The starting design was a 120-residue nanobody (VHH) modelled against an HTH gntR-type domain-containing protein.

Target sequence: MKDDGRPLFLRIAEQVENSIVDGTLATEAQVPSTNELAAFHRINPATAAKGVNQLVTDGILYKKRGIGMFVAEGARERLLERRRESFARQYLAPLMAEADKLGLAADELKKMIDGWGDRT

Starting design: QLQLVESGGGLVQAGGSLRLSCTASGFDYSYGWFRQGPGKEREFVASIIVIYSGTYYADSVKGRFTISRDNAKNTLYLQMNSLKSEDTAVYYCAASEDFQSYSIRFYDYWGKGTRVTVSS

Here is the predicted structure of the unmutated complex.
């Protein structure tokens, strides 16, 4: 697993979240156990449990005792709303800060955004 | 380090079959096949997510294409049956450290592609 400087348990939680967001894990789908995640990533089971338990605390997953963890109803919608609410802080603010350092005016940034799809 | 090498492309008549191979070592998260037709954007074809033991397909290829993996040979396969002229494309093998099936943006590692041409 890539080291991006975040704690491992957050990176594991994000992997499961991304599966929910793109539709790979549907509502009520069973999520891999903490032991399966730990074995797959070759990490301490407590670290995998911390990552997955955060999703349970957040209402993205729920537990069926003795069976496993499952995607909660409405989880995808809640994740998308949360990510939209944080979008400006996580992406736009760093972009604007770097633009200020480079002396890029807002109109120039808008032109770069408008043309981005043509160049990628 | 992870290396992805596709093979098995070629010229085939409509209605025919072809099997693509991709050697992929040192990585066990997610594998996918993508394709880029003339004048089109690269698009999802099929994927395997190892931890889910799951296979996923674009609607346009369901029932005709089968993705599989031989763990002993570290080889990913795409069996393509009932080929159509619309399947003409460069086919790319890809790998991801995420558990997503469909989103091209989360595939970090790419082969150079193998060309498939389906003649009428």
């Amino acid at each position: 697993m890539k080291d991006d400087g975040r704690p491992l348990f957050l990176r594991i939680a994000e992997q499961v979240e991304n599966s929910i967001v793109d539709g790979t894990l549907a509502t009520e789908a069973q999520v891999p156990s903490t032991n399966e995640l730990a074995a797959f990533h070759r990490i301490n089971p407590a670290t995998a449990a911390k990552g997955v338990n955060q999703l349970v605390t957040d209402g993205i997953l729920y537990k069926k005792r003795g069976i496993g963890m499952f995607v909660a109803e409405g989880a995808r919608e809640r994740l998308l709303e949360r990510r939209r609410e944080s979008f400006a802080r996580q992406y736009l603010a760093p972009l604007m800060a770097e633009a200020d350092k480079l002396g890029l005016a807002a109109d120039e940034l808008k032109k770069m955004i408008d043309g981005w799809g043509d160049r990628t | 380090q992870l290396q992805l090498v596709e093979s098995g492309g070629g010229l085939v008549q409509a209605g025919g079959s072809l099997r693509l191979s991709c050697t992929a070592s040192g990585f066990d998260y997610s594998y996918g096949w993508f394709r880029q037709g003339p004048g089109k954007e690269r698009e999802f074809v099929a994927s395997i997510i190892v931890i889910y033991s799951g296979t996923y397909y674009a609607d346009s290829v369901k029932g005709r294409f089968t993705i599989s993996r031989d763990n002993a040979k570290n080889t990913l396969y795409l069996q393509m049956n009932s080929l159509k002229s619309e399947d003409t494309a460069v086919y790319y093998c890809a790998a991801s450290e995420d558990f997503q099936s469909y989103s091209i943006r989360f595939y970090d590692y790419w082969g150079k592609g193998t060309r498939v041409t389906v003649s009428s």

Residues are numbered sequentially along each chain, not by an antibody scheme. All structures here were predicted, and each effect on binding was computed from a model's assessment of the interface, not measured.

The binder's CDR3 loop lay along the target helix bearing Q15, N18, S19 and D22. Binder F99 reached target Q15, L37, F40 and H41, while binder Q100, S101 and Y102 gathered around target N18, D22 and T24. A second binder stretch, I49 to Y52 together with Y56, covered target S19, T24, L25, P32, L37 and F40. Binder Y29 met target M1, F40 and H41, and binder E97 and D108 engaged the target's N-terminus, the latter through a salt bridge to K2.

## Trial 1: Y109F

Y109F removed the hydroxyl from a binder tyrosine that had no persistent contact with the target. Predicted binding was essentially unchanged, and the starting design remained the parent sequence. Phenylalanine also stayed clear of the target. Binder E97 lost its side-on contact with target M1, apparently at little cost.

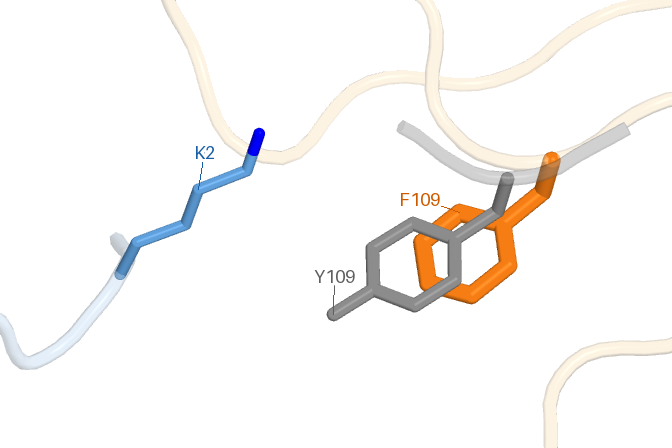
Binder mutation Y109F and target K2, with the old side chain in gray, the new one in orange and the target in blue. Throughout, dashed lines are the polar contacts of just the one model drawn; the discussion ignores those that don't recur across predictions.

## Trial 2: I51L

Binder I51, which rested against target P32, L37 and F40, became leucine. Computed binding held about level, so the mutation was not kept. Leucine reached target P32 and F40 but not L37, and binder V50 slipped off target F40. This hydrophobic patch seemed to accept either branching pattern.

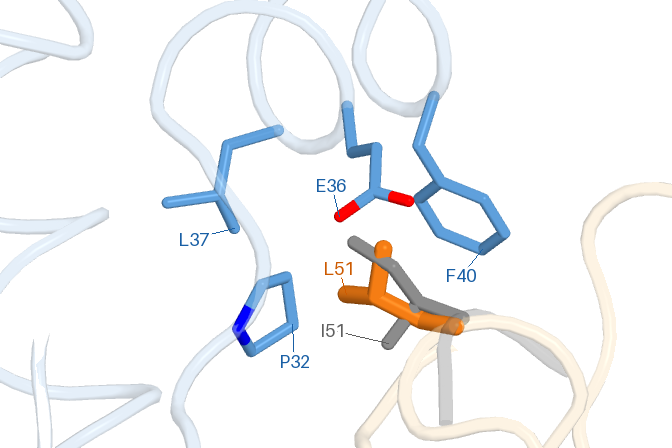
Binder mutation I51L with target P32, E36, L37 and F40.

## Trial 3: Y56T

Threonine replaced binder Y56, which lay against target T24. Predicted binding was greatly reduced, and the parent sequence kept its tyrosine. The variant could not be placed on the target with confidence, leaving no new contacts to read. A short, branched side chain may have been unable to supply the reach and broad surface of the ring.

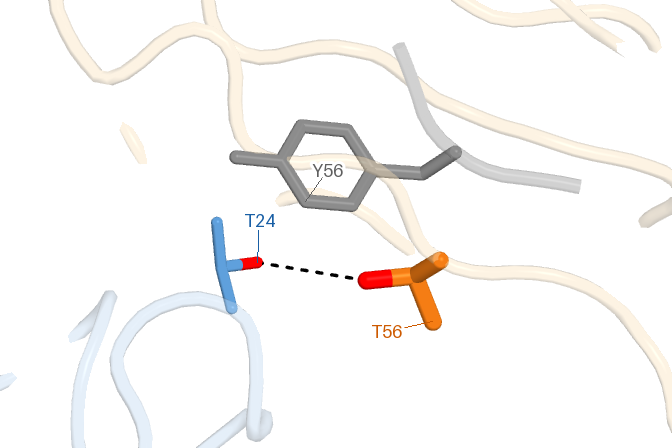
Binder mutation Y56T with target T24.

## Trial 4: F99W

Binder F99 was enlarged to tryptophan. It had touched target Q15, L37, F40 and H41, with a hydrogen bond from its backbone to target S19. Computed binding went up, and F99W entered the parent sequence.

Tryptophan exchanged target F40 for V16, kept the other contacts and added a backbone hydrogen bond to target Q15. Binder E97 gave up its bond to target Q15 and paired its backbone with that of target M1, while binder Q100 gained hydrogen bonds to target S19 and the Q15 backbone. The larger ring probably filled the space between the target helices more fully, settling the loop where its polar groups could pair.

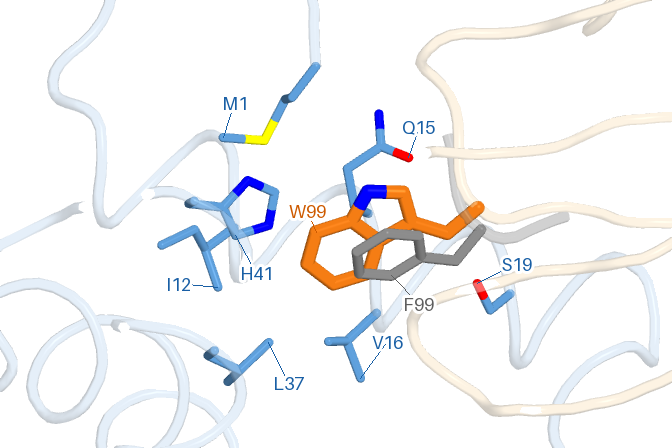
Binder mutation F99W among target M1, I12, Q15, V16, S19, L37 and H41.

## Trial 5: V50G

V50G stripped the side chain from a binder valine that touched target F40. Computed binding fell steeply, and the mutation was dropped. No reliable arrangement of the complex emerged. Glycine offers no side-chain surface and frees the backbone, so it may have both uncovered target F40 and loosened the binder segment carrying I51 and Y52.

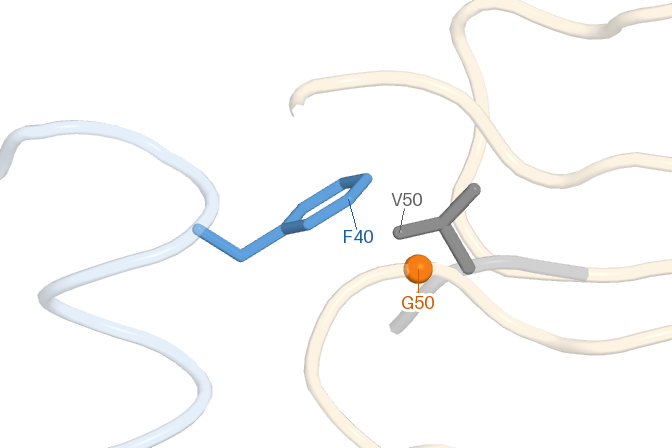
Binder mutation V50G with target F40.

## Trial 6: I49V

Binder I49, which only grazed target T24, was shortened to valine. Predicted binding improved, and I49V joined F99W in the parent sequence. Valine's contact with target T24 was just as marginal, but elsewhere binder Y102 gained a backbone hydrogen bond to target D22, and binder F106 came against the same aspartate. The benefit was probably indirect, with the smaller side chain perhaps giving CDR3 room to settle.

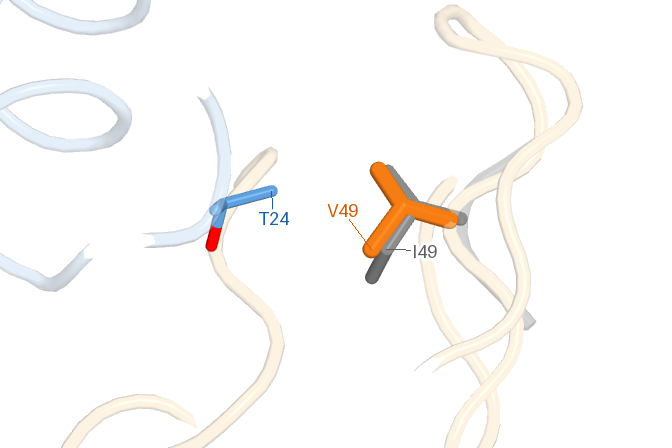
Binder mutation I49V with target T24.

## Trial 7: Y56E

Glutamate took the place of binder Y56, the ring resting on target T24. The result was a large reduction in predicted binding, and tyrosine stayed. The modelled placement was too uncertain to interpret. Since neutral threonine had also fared badly, loss of the ring was a simpler explanation than the added charge alone.

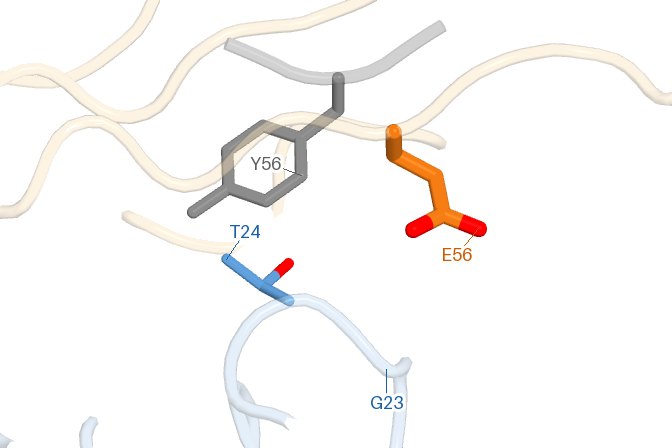
Binder mutation Y56E with target G23 and T24.

## Trial 8: V50A

Binder V50, in contact with target F40, was trimmed to alanine. Computed binding scarcely moved, and the parent sequence retained valine. Alanine still reached target F40. Binder W99 added a hydrogen bond to target H41, and binder Y102 and S103 made new contacts with target D22, without net benefit. Set beside glycine, this suggested that a methyl group was enough to preserve the contact or restrain the backbone.

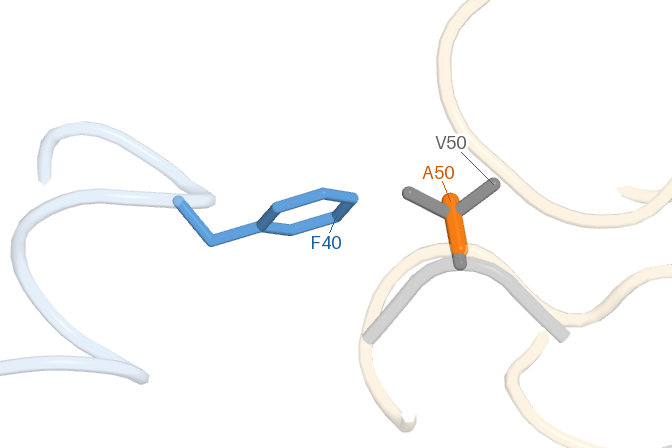
Binder mutation V50A with target F40.

## Trial 9: W99F

Binder W99 was returned to phenylalanine. In this parent sequence it touched target I12, Q15, V16, L37 and H41, and its backbone bonded to target Q15 and S19. Computed binding went down, so tryptophan was retained. Phenylalanine regained target F40 but lost I12, V16 and the backbone bonds, and binder D98 and Q100 lost contacts with target Q15. This supported the idea that the larger ring helped seat its neighbours.

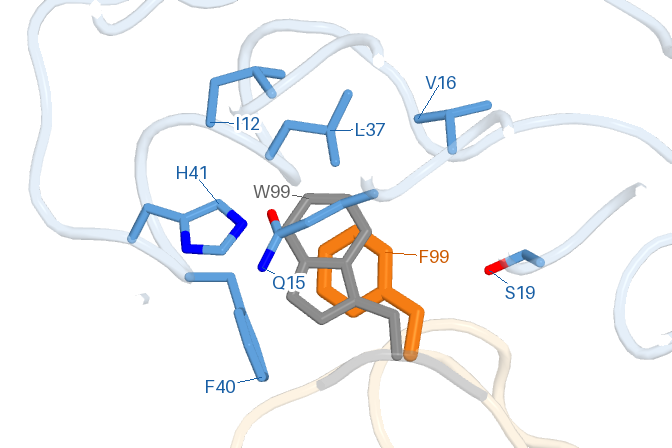
Binder mutation W99F among target I12, Q15, V16, S19, L37, F40 and H41.

## Trial 10: S101A

S101A removed the hydroxyl of binder S101. The serine had leaned on target T24 and hydrogen-bonded to it, while its backbone bonded to target D22 and T24. Predicted binding was improved, and S101A was carried forward with I49V and F99W.

Alanine stayed against target T24 and kept only the backbone bond to that residue, while binder Y102 gained a close contact with target D22. A methyl group may have suited this spot because a hydroxyl must shed water on binding, a cost that its hydrogen bond does not always repay.

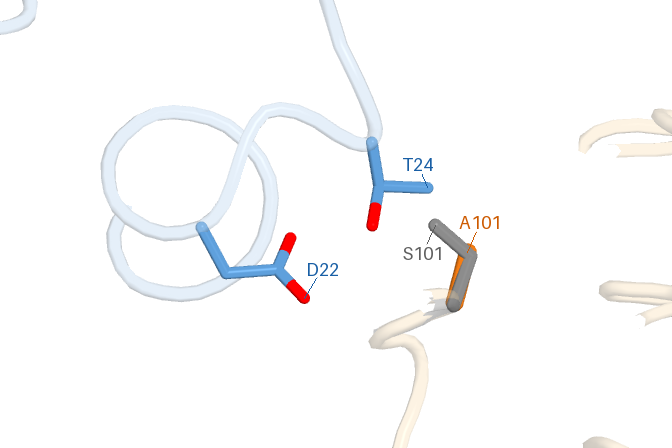
Binder mutation S101A with target D22 and T24.

## Trial 11: Q100L

Leucine replaced binder Q100, which lay against target N18 and D22 and hydrogen-bonded to target S19 and to both the side chain and backbone of Q15. Predicted binding was reduced, and the mutation was set aside. Leucine still touched target N18 and D22 but made none of those bonds. Similar bulk without the amide appeared insufficient on this polar helix face.

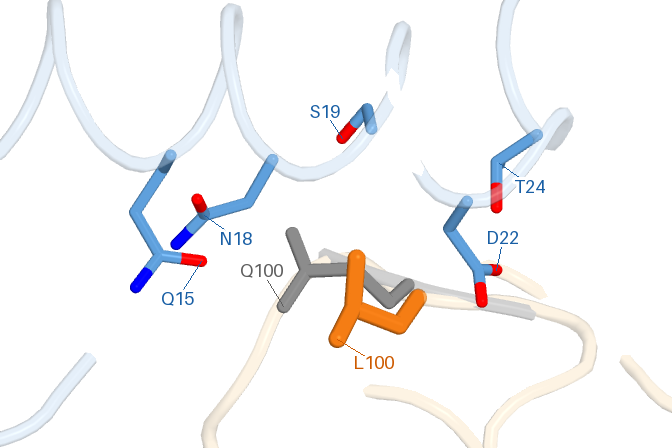
Binder mutation Q100L with target Q15, N18, S19, D22 and T24.

## Trial 12: Q100S

Binder Q100, with its hydrogen bonds to target Q15 and S19, was next changed to serine. Computed binding declined, leaving the parent sequence as it was. Serine only brushed target N18, S19, D22 and T24, and new bonds from binder Y29 and E97 to the target's N-terminal backbone did not compensate. Although polar, serine was probably too short to reach glutamine's partners.

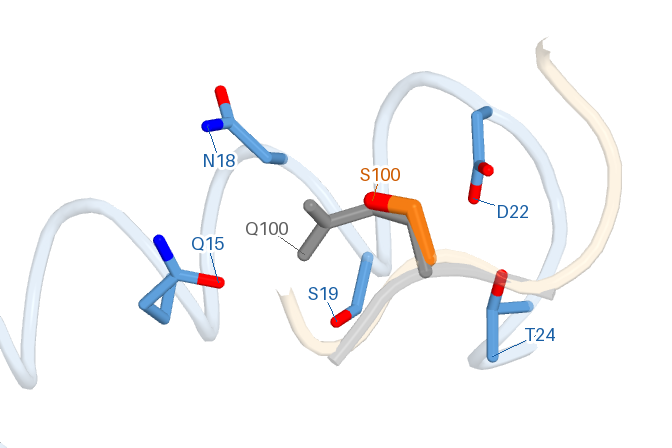
Binder mutation Q100S with target Q15, N18, S19, D22 and T24.

## Trial 13: D98P

Proline was substituted for binder D98, which touched and hydrogen-bonded to target Q15. Computed binding dropped sharply, and aspartate was kept. Proline sat against target F40 instead, and the backbone bonds from binder E97 to target M1 and from binder W99 to target Q15 disappeared. Its ring restricts the backbone and removes the amide hydrogen, which likely forced this part of the loop out of position.

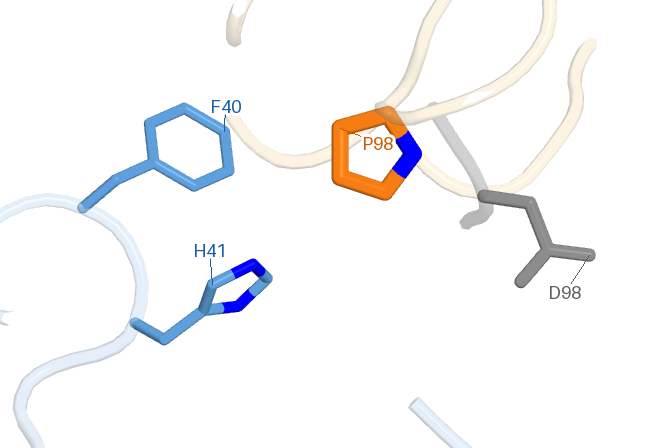
Binder mutation D98P with target F40 and H41, the old binder superimposed on the new pose.

## Trial 14: Y102H

Binder Y102 became histidine. The tyrosine had spread over target D22, G23 and T24, with its backbone bonded to D22. This reduced predicted binding and was not carried forward. Histidine preserved the bond and the contacts with target D22 and G23 but no longer reached T24, suggesting that the smaller ring covered too little of this turn.

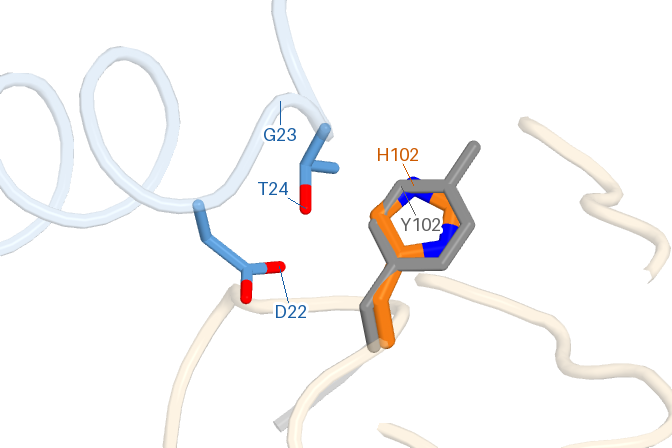
Binder mutation Y102H with target D22, G23 and T24.

## Trial 15: Y102G

Y102G took away the whole binder ring lying across target D22, G23 and T24. Predicted binding was much lower, and tyrosine again stayed. Only a faint contact with target D22 survived at this position, without the backbone bond. The progression from tyrosine to histidine to glycine fitted a need for broad surface here, though added flexibility could also have contributed.

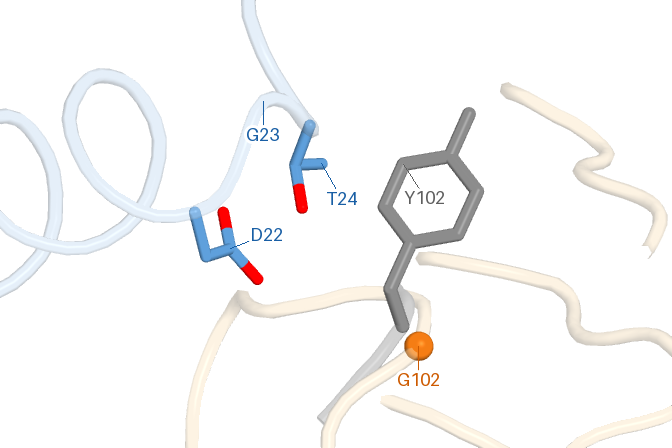
Binder mutation Y102G with target D22, G23 and T24.

## Trial 16: W99L

Binder W99, lodged among target Q15, V16, L37 and H41, was mutated to leucine. Computed binding went down, and the parent sequence stood. Leucine touched target Q15 and F40 and kept the backbone bond to S19, but not the one to Q15. Binder E97 also came away from target M1. Like phenylalanine, leucine missed target V16, implying that size and shape mattered beyond hydrophobicity.

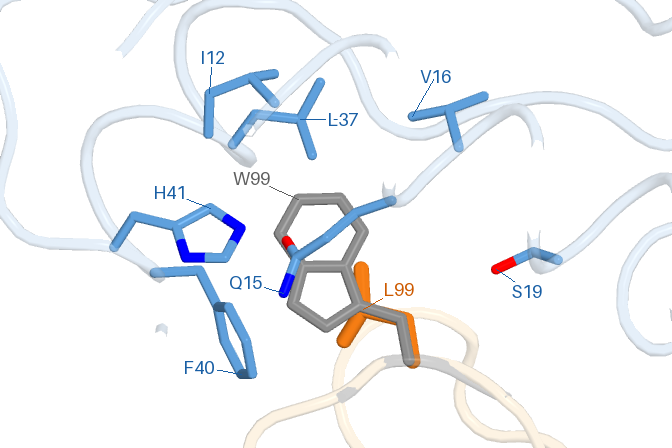
Binder mutation W99L among target I12, Q15, V16, S19, L37, F40 and H41.

## Trial 17: Q100K

Q100K put a positive charge in place of the binder glutamine that bonded to target Q15 and S19 and lay beside N18 and D22. Predicted binding was strongly reduced, so glutamine remained. Lysine touched target N18 and D22 but formed neither the hydrogen bonds nor a salt bridge. An unpaired charge at the interface may explain why it cost more than leucine or serine.

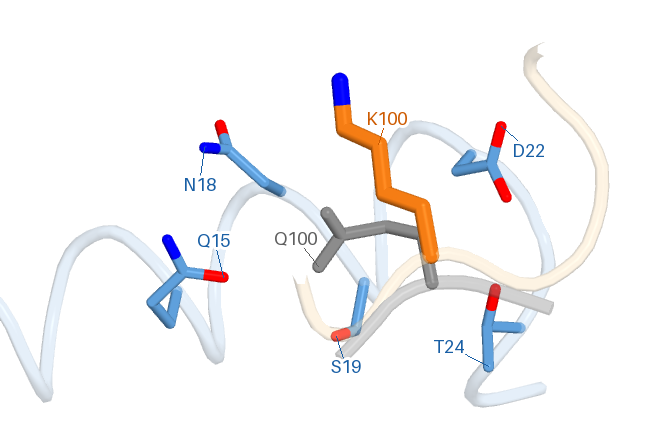
Binder mutation Q100K with target Q15, N18, S19, D22 and T24.

## Trial 18: D98G

Glycine replaced binder D98, a hydrogen-bond partner of target Q15. Computed binding stayed about the same, and the mutation was not adopted. Glycine hardly reached target Q15, and binder Q100 lost its bond to target S19, while binder E97 gained one to the backbone of target K2. The aspartate side chain thus looked dispensable, pointing to backbone restriction as the likelier problem with proline.

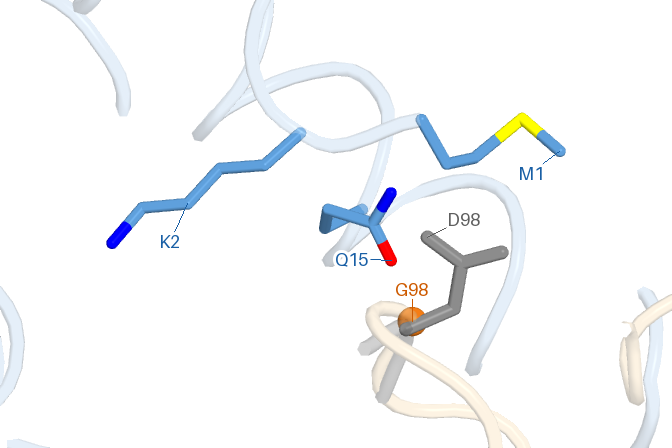
Binder mutation D98G with target M1, K2 and Q15.

## Trial 19: D28S

Binder D28, a CDR1 residue resting against target F40, was changed to serine. There was no appreciable change in predicted binding, and the parent sequence kept aspartate. Serine made no lasting target contact. An acidic side chain against a nonpolar ring had probably contributed little.

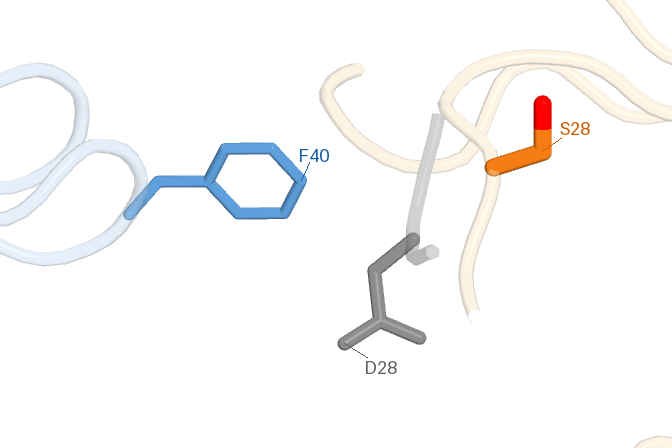
Binder mutation D28S with target F40.

## Final design

The best design was the parent sequence established in trial 10, carrying I49V, F99W and S101A. Its predicted binding was greatly improved over the start, and its interface was modelled with confidence.

Final sequence: QLQLVESGGGLVQAGGSLRLSCTASGFDYSYGWFRQGPGKEREFVASIVVIYSGTYYADSVKGRFTISRDNAKNTLYLQMNSLKSEDTAVYYCAASEDWQAYSIRFYDYWGKGTRVTVSS

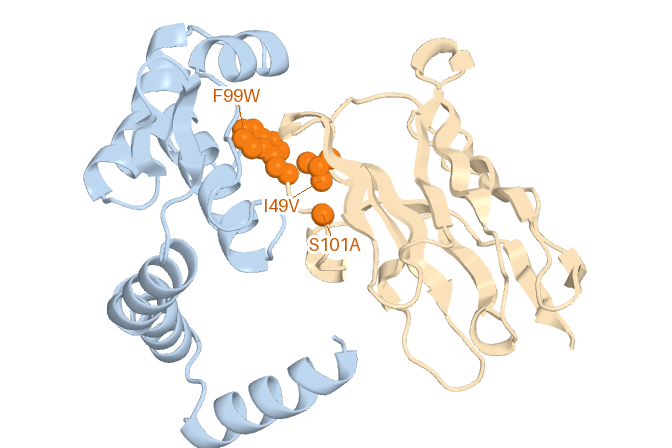
The whole final complex, with the target in pale blue, the binder in pale orange and the side chains of binder V49, W99 and A101 as orange spheres.

## What the predictions favored

The predictions favored an interface centred on binder positions 99 to 102. Tryptophan did best at 99, spanning target Q15, V16, L37 and H41. At 100 they preferred glutamine, whose neutral amide reached target Q15 and S19. Alanine outperformed serine at 101, against target T24, and tyrosine at 102 gave broad cover over target D22 to T24.

Beside that loop, they favored binder Y56 against target T24, valine over isoleucine at binder position 49, and at least a methyl group at 50 facing target F40. Binder Y29, Y52, E97 and D108 contacted the target in both the starting and final designs, but were never mutated, so their importance was untested. The binder mutations D28S, V50A, I51L, D98G and Y109F were each tolerated.

For predicted binding, the binder changes to avoid were smaller side chains at 99 or 102, loss of the amide at 100 (especially to lysine), loss of the ring at 56, glycine at 50 and proline at 98.